Redesigning a minibinder against ADP-ribose pyrophosphatase

The target is ADP-ribose pyrophosphatase from Actinomycetes.

Target sequence: MTAHVVDEWGGGWTRLNSDVKFASGWFEVRRDETRRPDGSVGHYDHVLAPPAVTVLAVNDGREVAVTRQWIYTHEEPQWRLPAGRIDQRDHTPEAAARRELAEETGVVARRWTGLGAINCADSLSNHRDHAFLATGLTLGENDLEPGEADLEVHWFPAGQLVGMTLEGQLPHAGSTFAVLSAKVRGLL

Starting binder sequence: MFDIFKQSLEEVKEKVDYFKEHYGEKYKDDPAMIYNFLKSLYYMAYDNPEAQKYLEKLMAKYQ

Predicted starting complex, target first:
Amino acid sequence: MTAHVVDEWGGGWTRLNSDVKFASGWFEVRRDETRRPDGSVGHYDHVLAPPAVTVLAVNDGREVAVTRQWIYTHEEPQWRLPAGRIDQRDHTPEAAARRELAEETGVVARRWTGLGAINCADSLSNHRDHAFLATGLTLGENDLEPGEADLEVHWFPAGQLVGMTLEGQLPHAGSTFAVLSAKVRGLL
Amino acid sequence: MFDIFKQSLEEVKEKVDYFKEHYGEKYKDDPAMIYNFLKSLYYMAYDNPEAQKYLEKLMAKYQ
Repeated sequence: MTAHVVDEWGGGWTRLNSDVKFASGWFEVRRDETRRPDGSVGHYDHVLAPPAVTVLAVNDGREVAVTRQWIYTHEEPQWRLPAGRIDQRDHTPEAAARRELAEETGVVARRWTGLGAINCADSLSNHRDHAFLATGLTLGENDLEPGEADLEVHWFPAGQLVGMTLEGQLPHAGSTFAVLSAKVRGLL
Repeated sequence: MFDIFKQSLEEVKEKVDYFKEHYGEKYKDDPAMIYNFLKSLYYMAYDNPEAQKYLEKLMAKYQ
């Protein structure tokens, strides 16, 4: 009996080995040895990261909850939608979205609509962002993590937010995707 | 070192059953949303081949 490494719908790629070069509670950096579509062997470095959620929370007045915080990796304050990673306690991406919205803003929503998912840094990482529309809002008390201590919540008219997004003022990929997806669908 | 990508098969099955029970009716006509849910579990179980194989069978129905 002859066993072959099966080239599935992997486009001719085969993972020969995977070596974890760095690991933390947030992500892993891996160096894989691969066979490429042309048959050559070489390394592929990539980041294995948990998926995330981004929440477009719209109140009855058609205002959107938008966060302002310092983004460490970009060394700047940014406008973003409430967002965070999915972890093992979350039964679904929507559960993570509900939790993140409440933690960052204190907002609870009665109606939730999925807006789809996006690969945020496609060739570098398997990280995906799952976007949700949240409506039927009630305000409550937030519960910020240490890295979010400077986080502020602002409410923007939806039309203003769309304009800000088109002008590049929401550079976070999940935020841009959520706003524009909802707008194109006629939901914002 | 954390093993953040080794969600057990039992945990995965529990989450699939939970999704069916609480969100099955809501998303019955939205195969993309069901696929995205399954794919989120797939990456949370990246280092568990048994769990990933289970999820691959389910995901194939929504491709």

Every structure and outcome here comes from computation, and none from a laboratory measurement.

Problem: How should the binder's M44Y variant rank against the starting design?

Solution: About level in predicted binding, so M44 stays. In helix 2, methionine lies against target P51, D87 and Q88. Tyrosine trades D87 for P50 and I86, hydrogen-bonding to the I86 backbone, while binder K39 leaves target R128. The gains and losses may cancel.

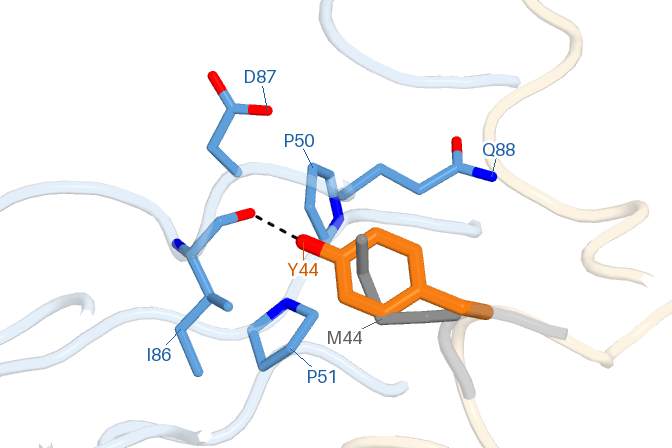
M44Y near target P50, P51, I86 and Q88, with the old side chain gray, the new one orange and target residues blue. Each close-up shows one of several predicted models, with close polar atoms joined by dashes; some don't hold up in repeat predictions, and the text doesn't count them.

Problem: Does Y43Q compromise predicted binding?

Solution: It strengthens it, and this variant becomes the incumbent. Tyrosine in helix 2 rests against target N126 and R128. Glutamine keeps the R128 contact and hydrogen-bonds to the N126 backbone, suggesting that a flexible amide suits this polar patch.

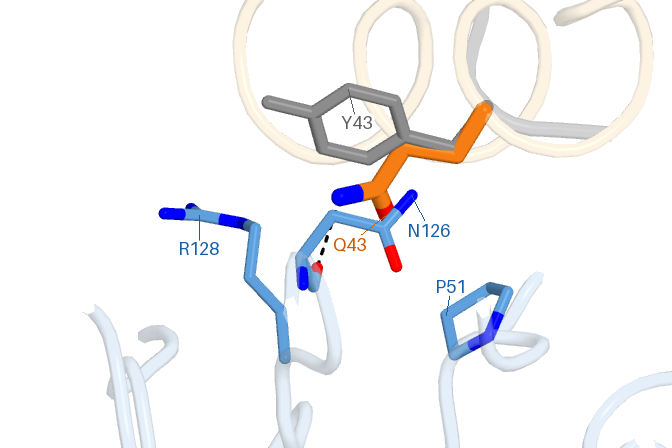
Y43Q near target P51, N126 and R128.

Problem: Is the E14K variant a stronger or weaker binder than the incumbent?

Solution: Neither; it is predicted to be about on par, and E14 stays. This helix 1 position has no lasting target contact with either side chain, which probably explains why reversing its charge matters little.

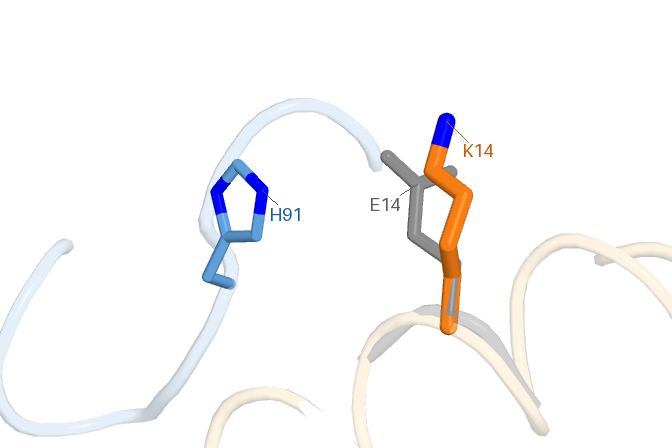
E14K with target H91.

Problem: Do F5L and Y46F together raise predicted binding?

Solution: They lower it, and both are dropped. Binder loop residue F5 lies across target E28, L48, A49 and P50, whereas leucine reaches only L48. At binder position 46, phenylalanine still meets target R15, R30 and L48 but lacks the hydroxyl for hydrogen bonding to R15. Either loss could be responsible.

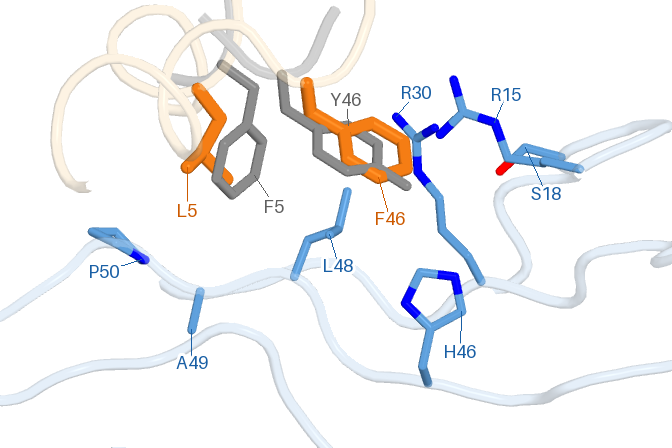
Y46F and F5L near target R15, R30, L48, A49 and P50.

Problem: Is the E56Q variant worth pursuing?

Solution: Not for predicted binding, which is essentially unchanged, so E56 stays. This helix 3 glutamate only grazes target T2, and glutamine only grazes target W9. The position seems peripheral.

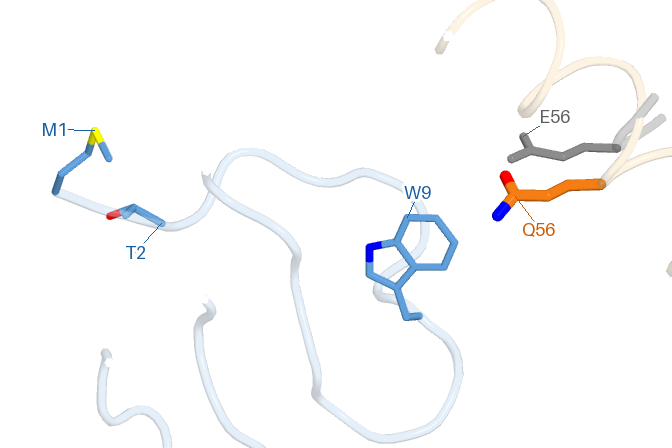
E56Q with target M1, T2 and W9.

Problem: What is the predicted effect of I4L with M44Y on binding?

Solution: Positive, and both join the incumbent. Binder I4 only brushes target G25, W26 and Q88, while L4 hydrogen-bonds through its backbone to Q88. Binder Y44 keeps methionine's partners and adds target P50 and I86, again bonding to the I86 backbone. Binder Y46 also gains a hydrogen bond to target D32. M44Y alone is neutral in the starting design, but I4L is untested alone, so the gain belongs to the pair.

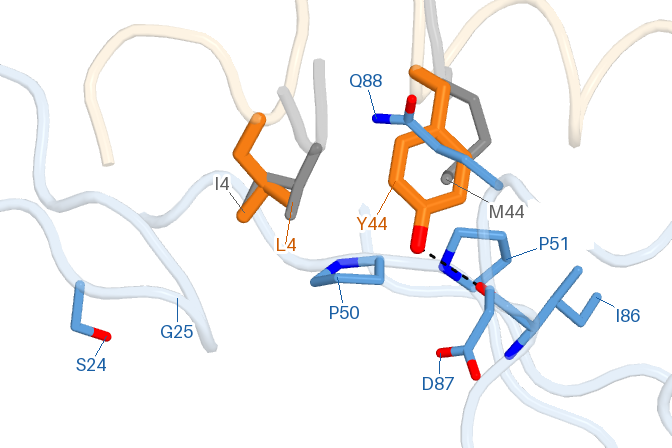
M44Y and I4L near target G25, P50, P51, I86 and Q88.

Problem: Where should the S40V variant rank against the incumbent?

Solution: Above it in predicted binding, so V40 is kept. Serine in helix 2 scarcely reaches target P51, I86, P93 and H130. Valine settles against P51 and I86, and its branched hydrocarbon plausibly suits these nonpolar neighbours. Helix 1 contacts also shift: binder F19 gains target T92, while binder K15 and K26 each lose a hydrogen bond to the target backbone.

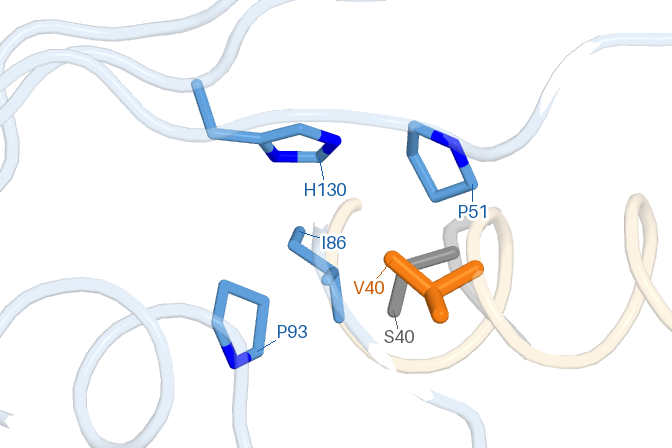
S40V near target P51, I86, P93 and H130.

Problem: Does combining F5H, Y27N, K39Y and K57M compromise binding?

Solution: Yes, predicted binding suffers severely, and the incumbent stands. Beforehand, binder F5 contacts target E28, L48 and A49, binder Y27 hydrogen-bonds to target E94, and binder K39 leans on target R128. Binder K57 has no stable partner. The variant cannot be placed reliably on the target, so there are no new contacts to interpret and no single mutation to blame.

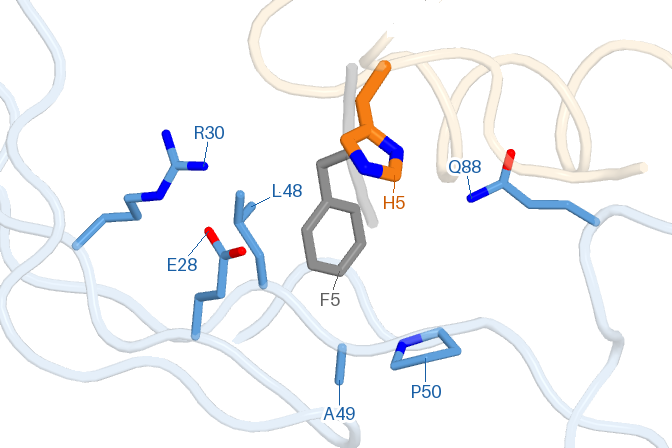
F5H, laid onto the incumbent's pose, near target E28, L48, A49 and P50.

Problem: Is the F5M variant a stronger or weaker binder than the incumbent?

Solution: Far weaker, by prediction, so F5 stays. Where the ring presses against target E28, L48 and A49, methionine merely skims L48, A49 and P50. Binder L4 and Y44 also lose their hold on target Q88. The rigid ring may steady the loop in a way that a flexible chain cannot.

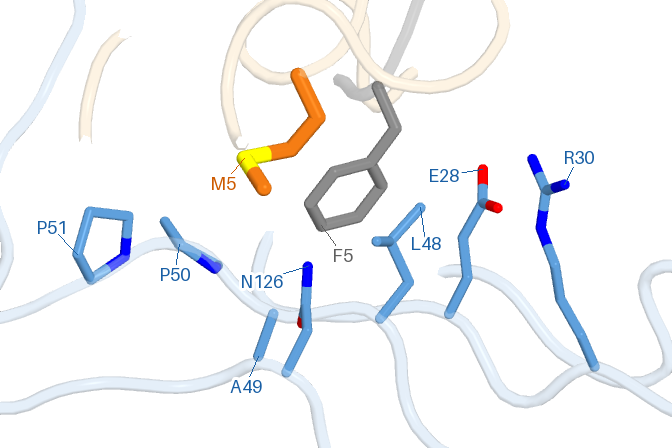
F5M near target E28, L48, A49 and P50.

Problem: Do K6D, Q7L, M33E and K39Y together raise predicted binding?

Solution: They do, and all four are carried forward. Before and after, binder position 6 has no steady partner, position 7 brushes target Q88, and position 39 rests on target R128. Binder M33 lies against target F132, whereas glutamate only grazes F132 and G114. Binder F37 gains target H91, and binder N36 loses its hydrogen bond to target R128. These contacts do not explain the improvement.

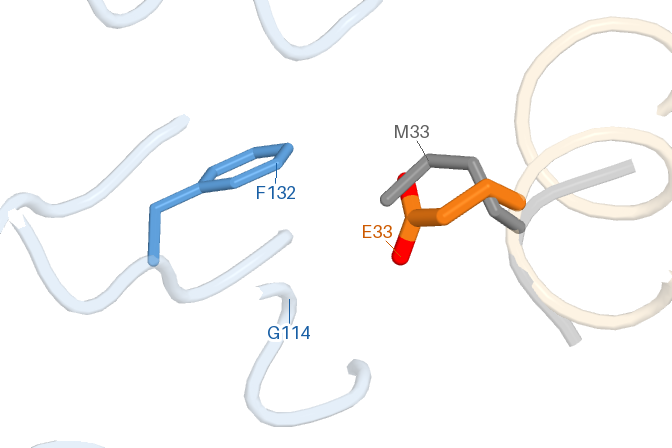
M33E near target G114 and F132.

Problem: Is the L7P variant worth pursuing for binding?

Solution: No, it is predicted to bind worse, and L7 stays. Leucine's faint contact with target Q88 disappears, as do the contacts that binder L4 and Y44 make with Q88. Proline restricts the backbone, so it may hurt by reshaping the loop.

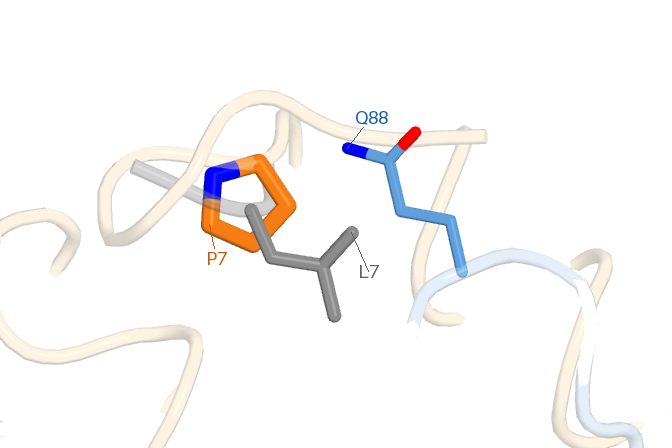
L7P with target Q88.

Problem: What is the predicted effect of D3Y on binding?

Solution: Neutral, so D3 stays. This loop aspartate sits near target E28, another negative charge. Tyrosine removes that pairing and meets target V20, yet the apparently better chemistry brings no clear benefit.

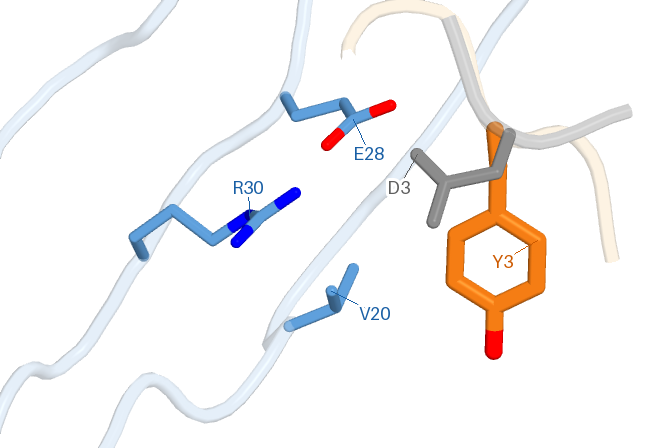
D3Y near target V20, E28 and R30.

Problem: How should the variant with L4F and Y46E rank against the incumbent?

Solution: Below it in predicted binding, and neither mutation is kept. Binder Y46 hydrogen-bonds to target R15, D32 and H46 while nestling against R15, H46 and L48. Glutamate offers only a salt bridge to R15 and contact with L48. At binder position 4, phenylalanine keeps the backbone bond to target Q88 but loses one to target E28. A salt bridge may be a poor exchange for tyrosine's network, though either mutation could contribute.

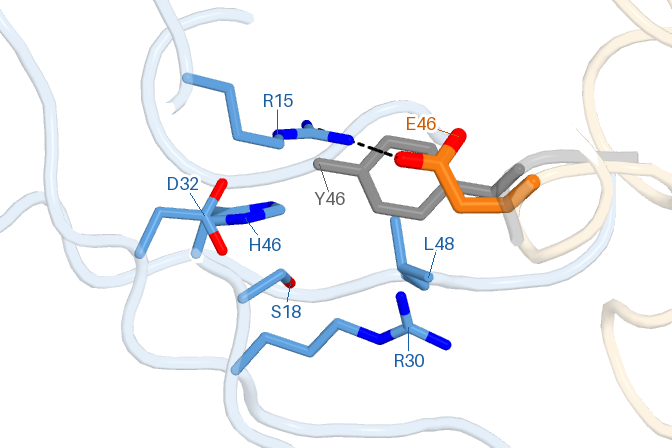
Y46E near target R15, D32, H46 and L48.

Problem: Does F5L alone compromise binding?

Solution: Yes, predicted binding falls, and F5 stays. Leucine gives up the ring's contacts with target E28, L48 and A49 and finds no steady replacement. Binder Y44 also loses target P50 and Q88. Since methionine fares badly too, hydrophobicity seems insufficient here without phenylalanine's size and flat shape.

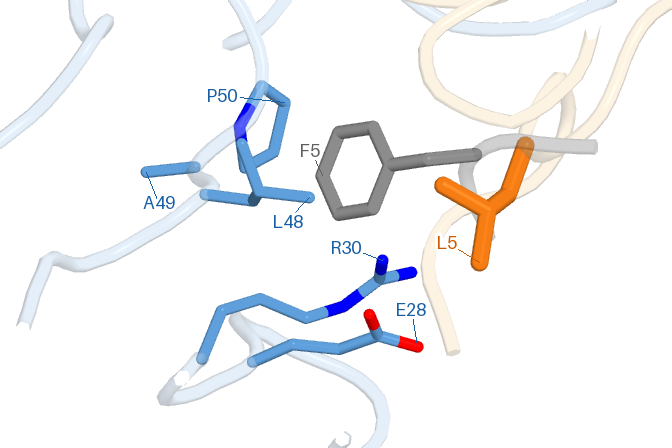
F5L near target E28, L48, A49 and P50.

Problem: Is the F19L variant a stronger or weaker binder than the incumbent?

Solution: It is predicted to be much weaker, so F19 stays. This helix 1 ring rests on target T92, which leucine hardly reaches. Binder F37 picks up a contact with T92 without making up the loss. The penalty is large for so small a contact change, so the ring may also support the binder's fold.

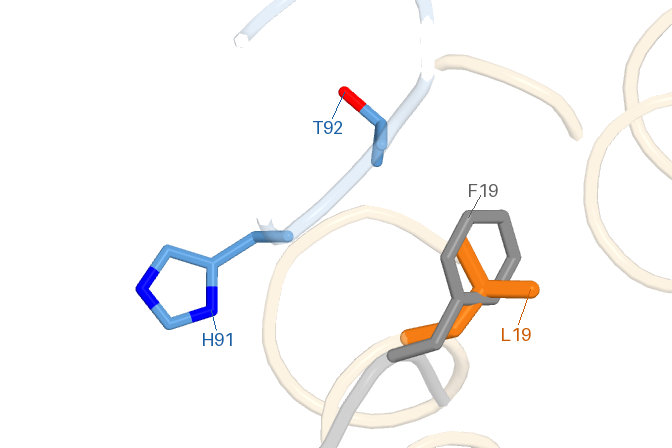
F19L near target H91 and T92.

Problem: Do D3S and E33Q together raise predicted binding?

Solution: No, it stays about flat, and the incumbent remains. Serine removes the negative charge beside target E28 and only brushes that residue. Glutamine sits more fully against target F132 than glutamate does. Together, these local adjustments seem to matter little.

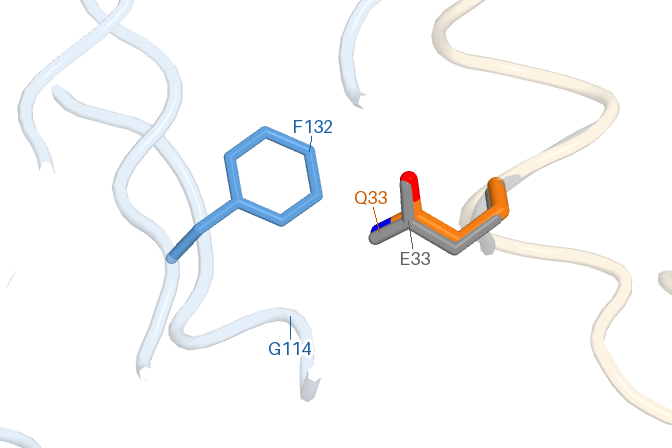
E33Q near target G114 and F132.

The best design overall carries I4L, K6D, Q7L, M33E, K39Y, S40V, Y43Q and M44Y. It is predicted to bind far better than the start, with a confidently modelled interface.

Final binder sequence: MFDLFDLSLEEVKEKVDYFKEHYGEKYKDDPAEIYNFLYVLYQYAYDNPEAQKYLEKLMAKYQ

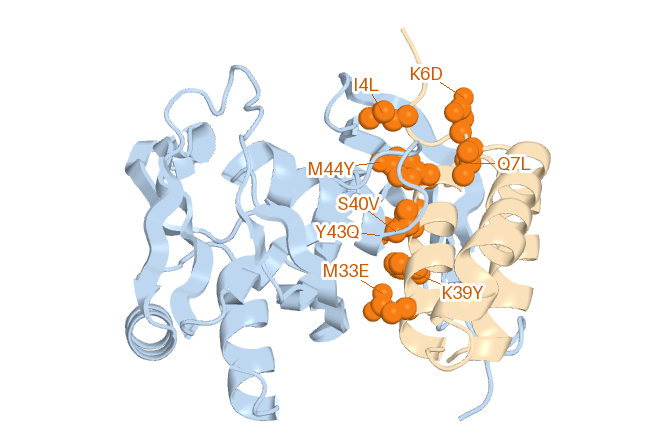
The final complex, with the target pale blue, the binder pale orange and side chains that differ from the start as orange spheres.

What, then, does this target want? The predictions favor phenylalanine at binder position 5, against target E28, L48 and A49, and at position 19, against target T92. In helix 2 they favor a small nonpolar valine at 40, beside target P51 and I86, and a glutamine at 43 that bonds to the target N126 backbone. Single mutations support each of these choices.

With less direct evidence, they favor binder Y46 among target R15, D32 and H46, and binder L4 with Y44 around target Q88. Binder K26 and Y27 also engage target E94, and binder D47 pairs with target R30, though none is tested alone.

The predictions argue against leucine or methionine at binder position 5, leucine at 19 and proline at 7, and they suggest caution over disturbing the hydrogen bonds of Y46. The changes tried at binder positions 3, 14 and 56 offer no clear predicted gain.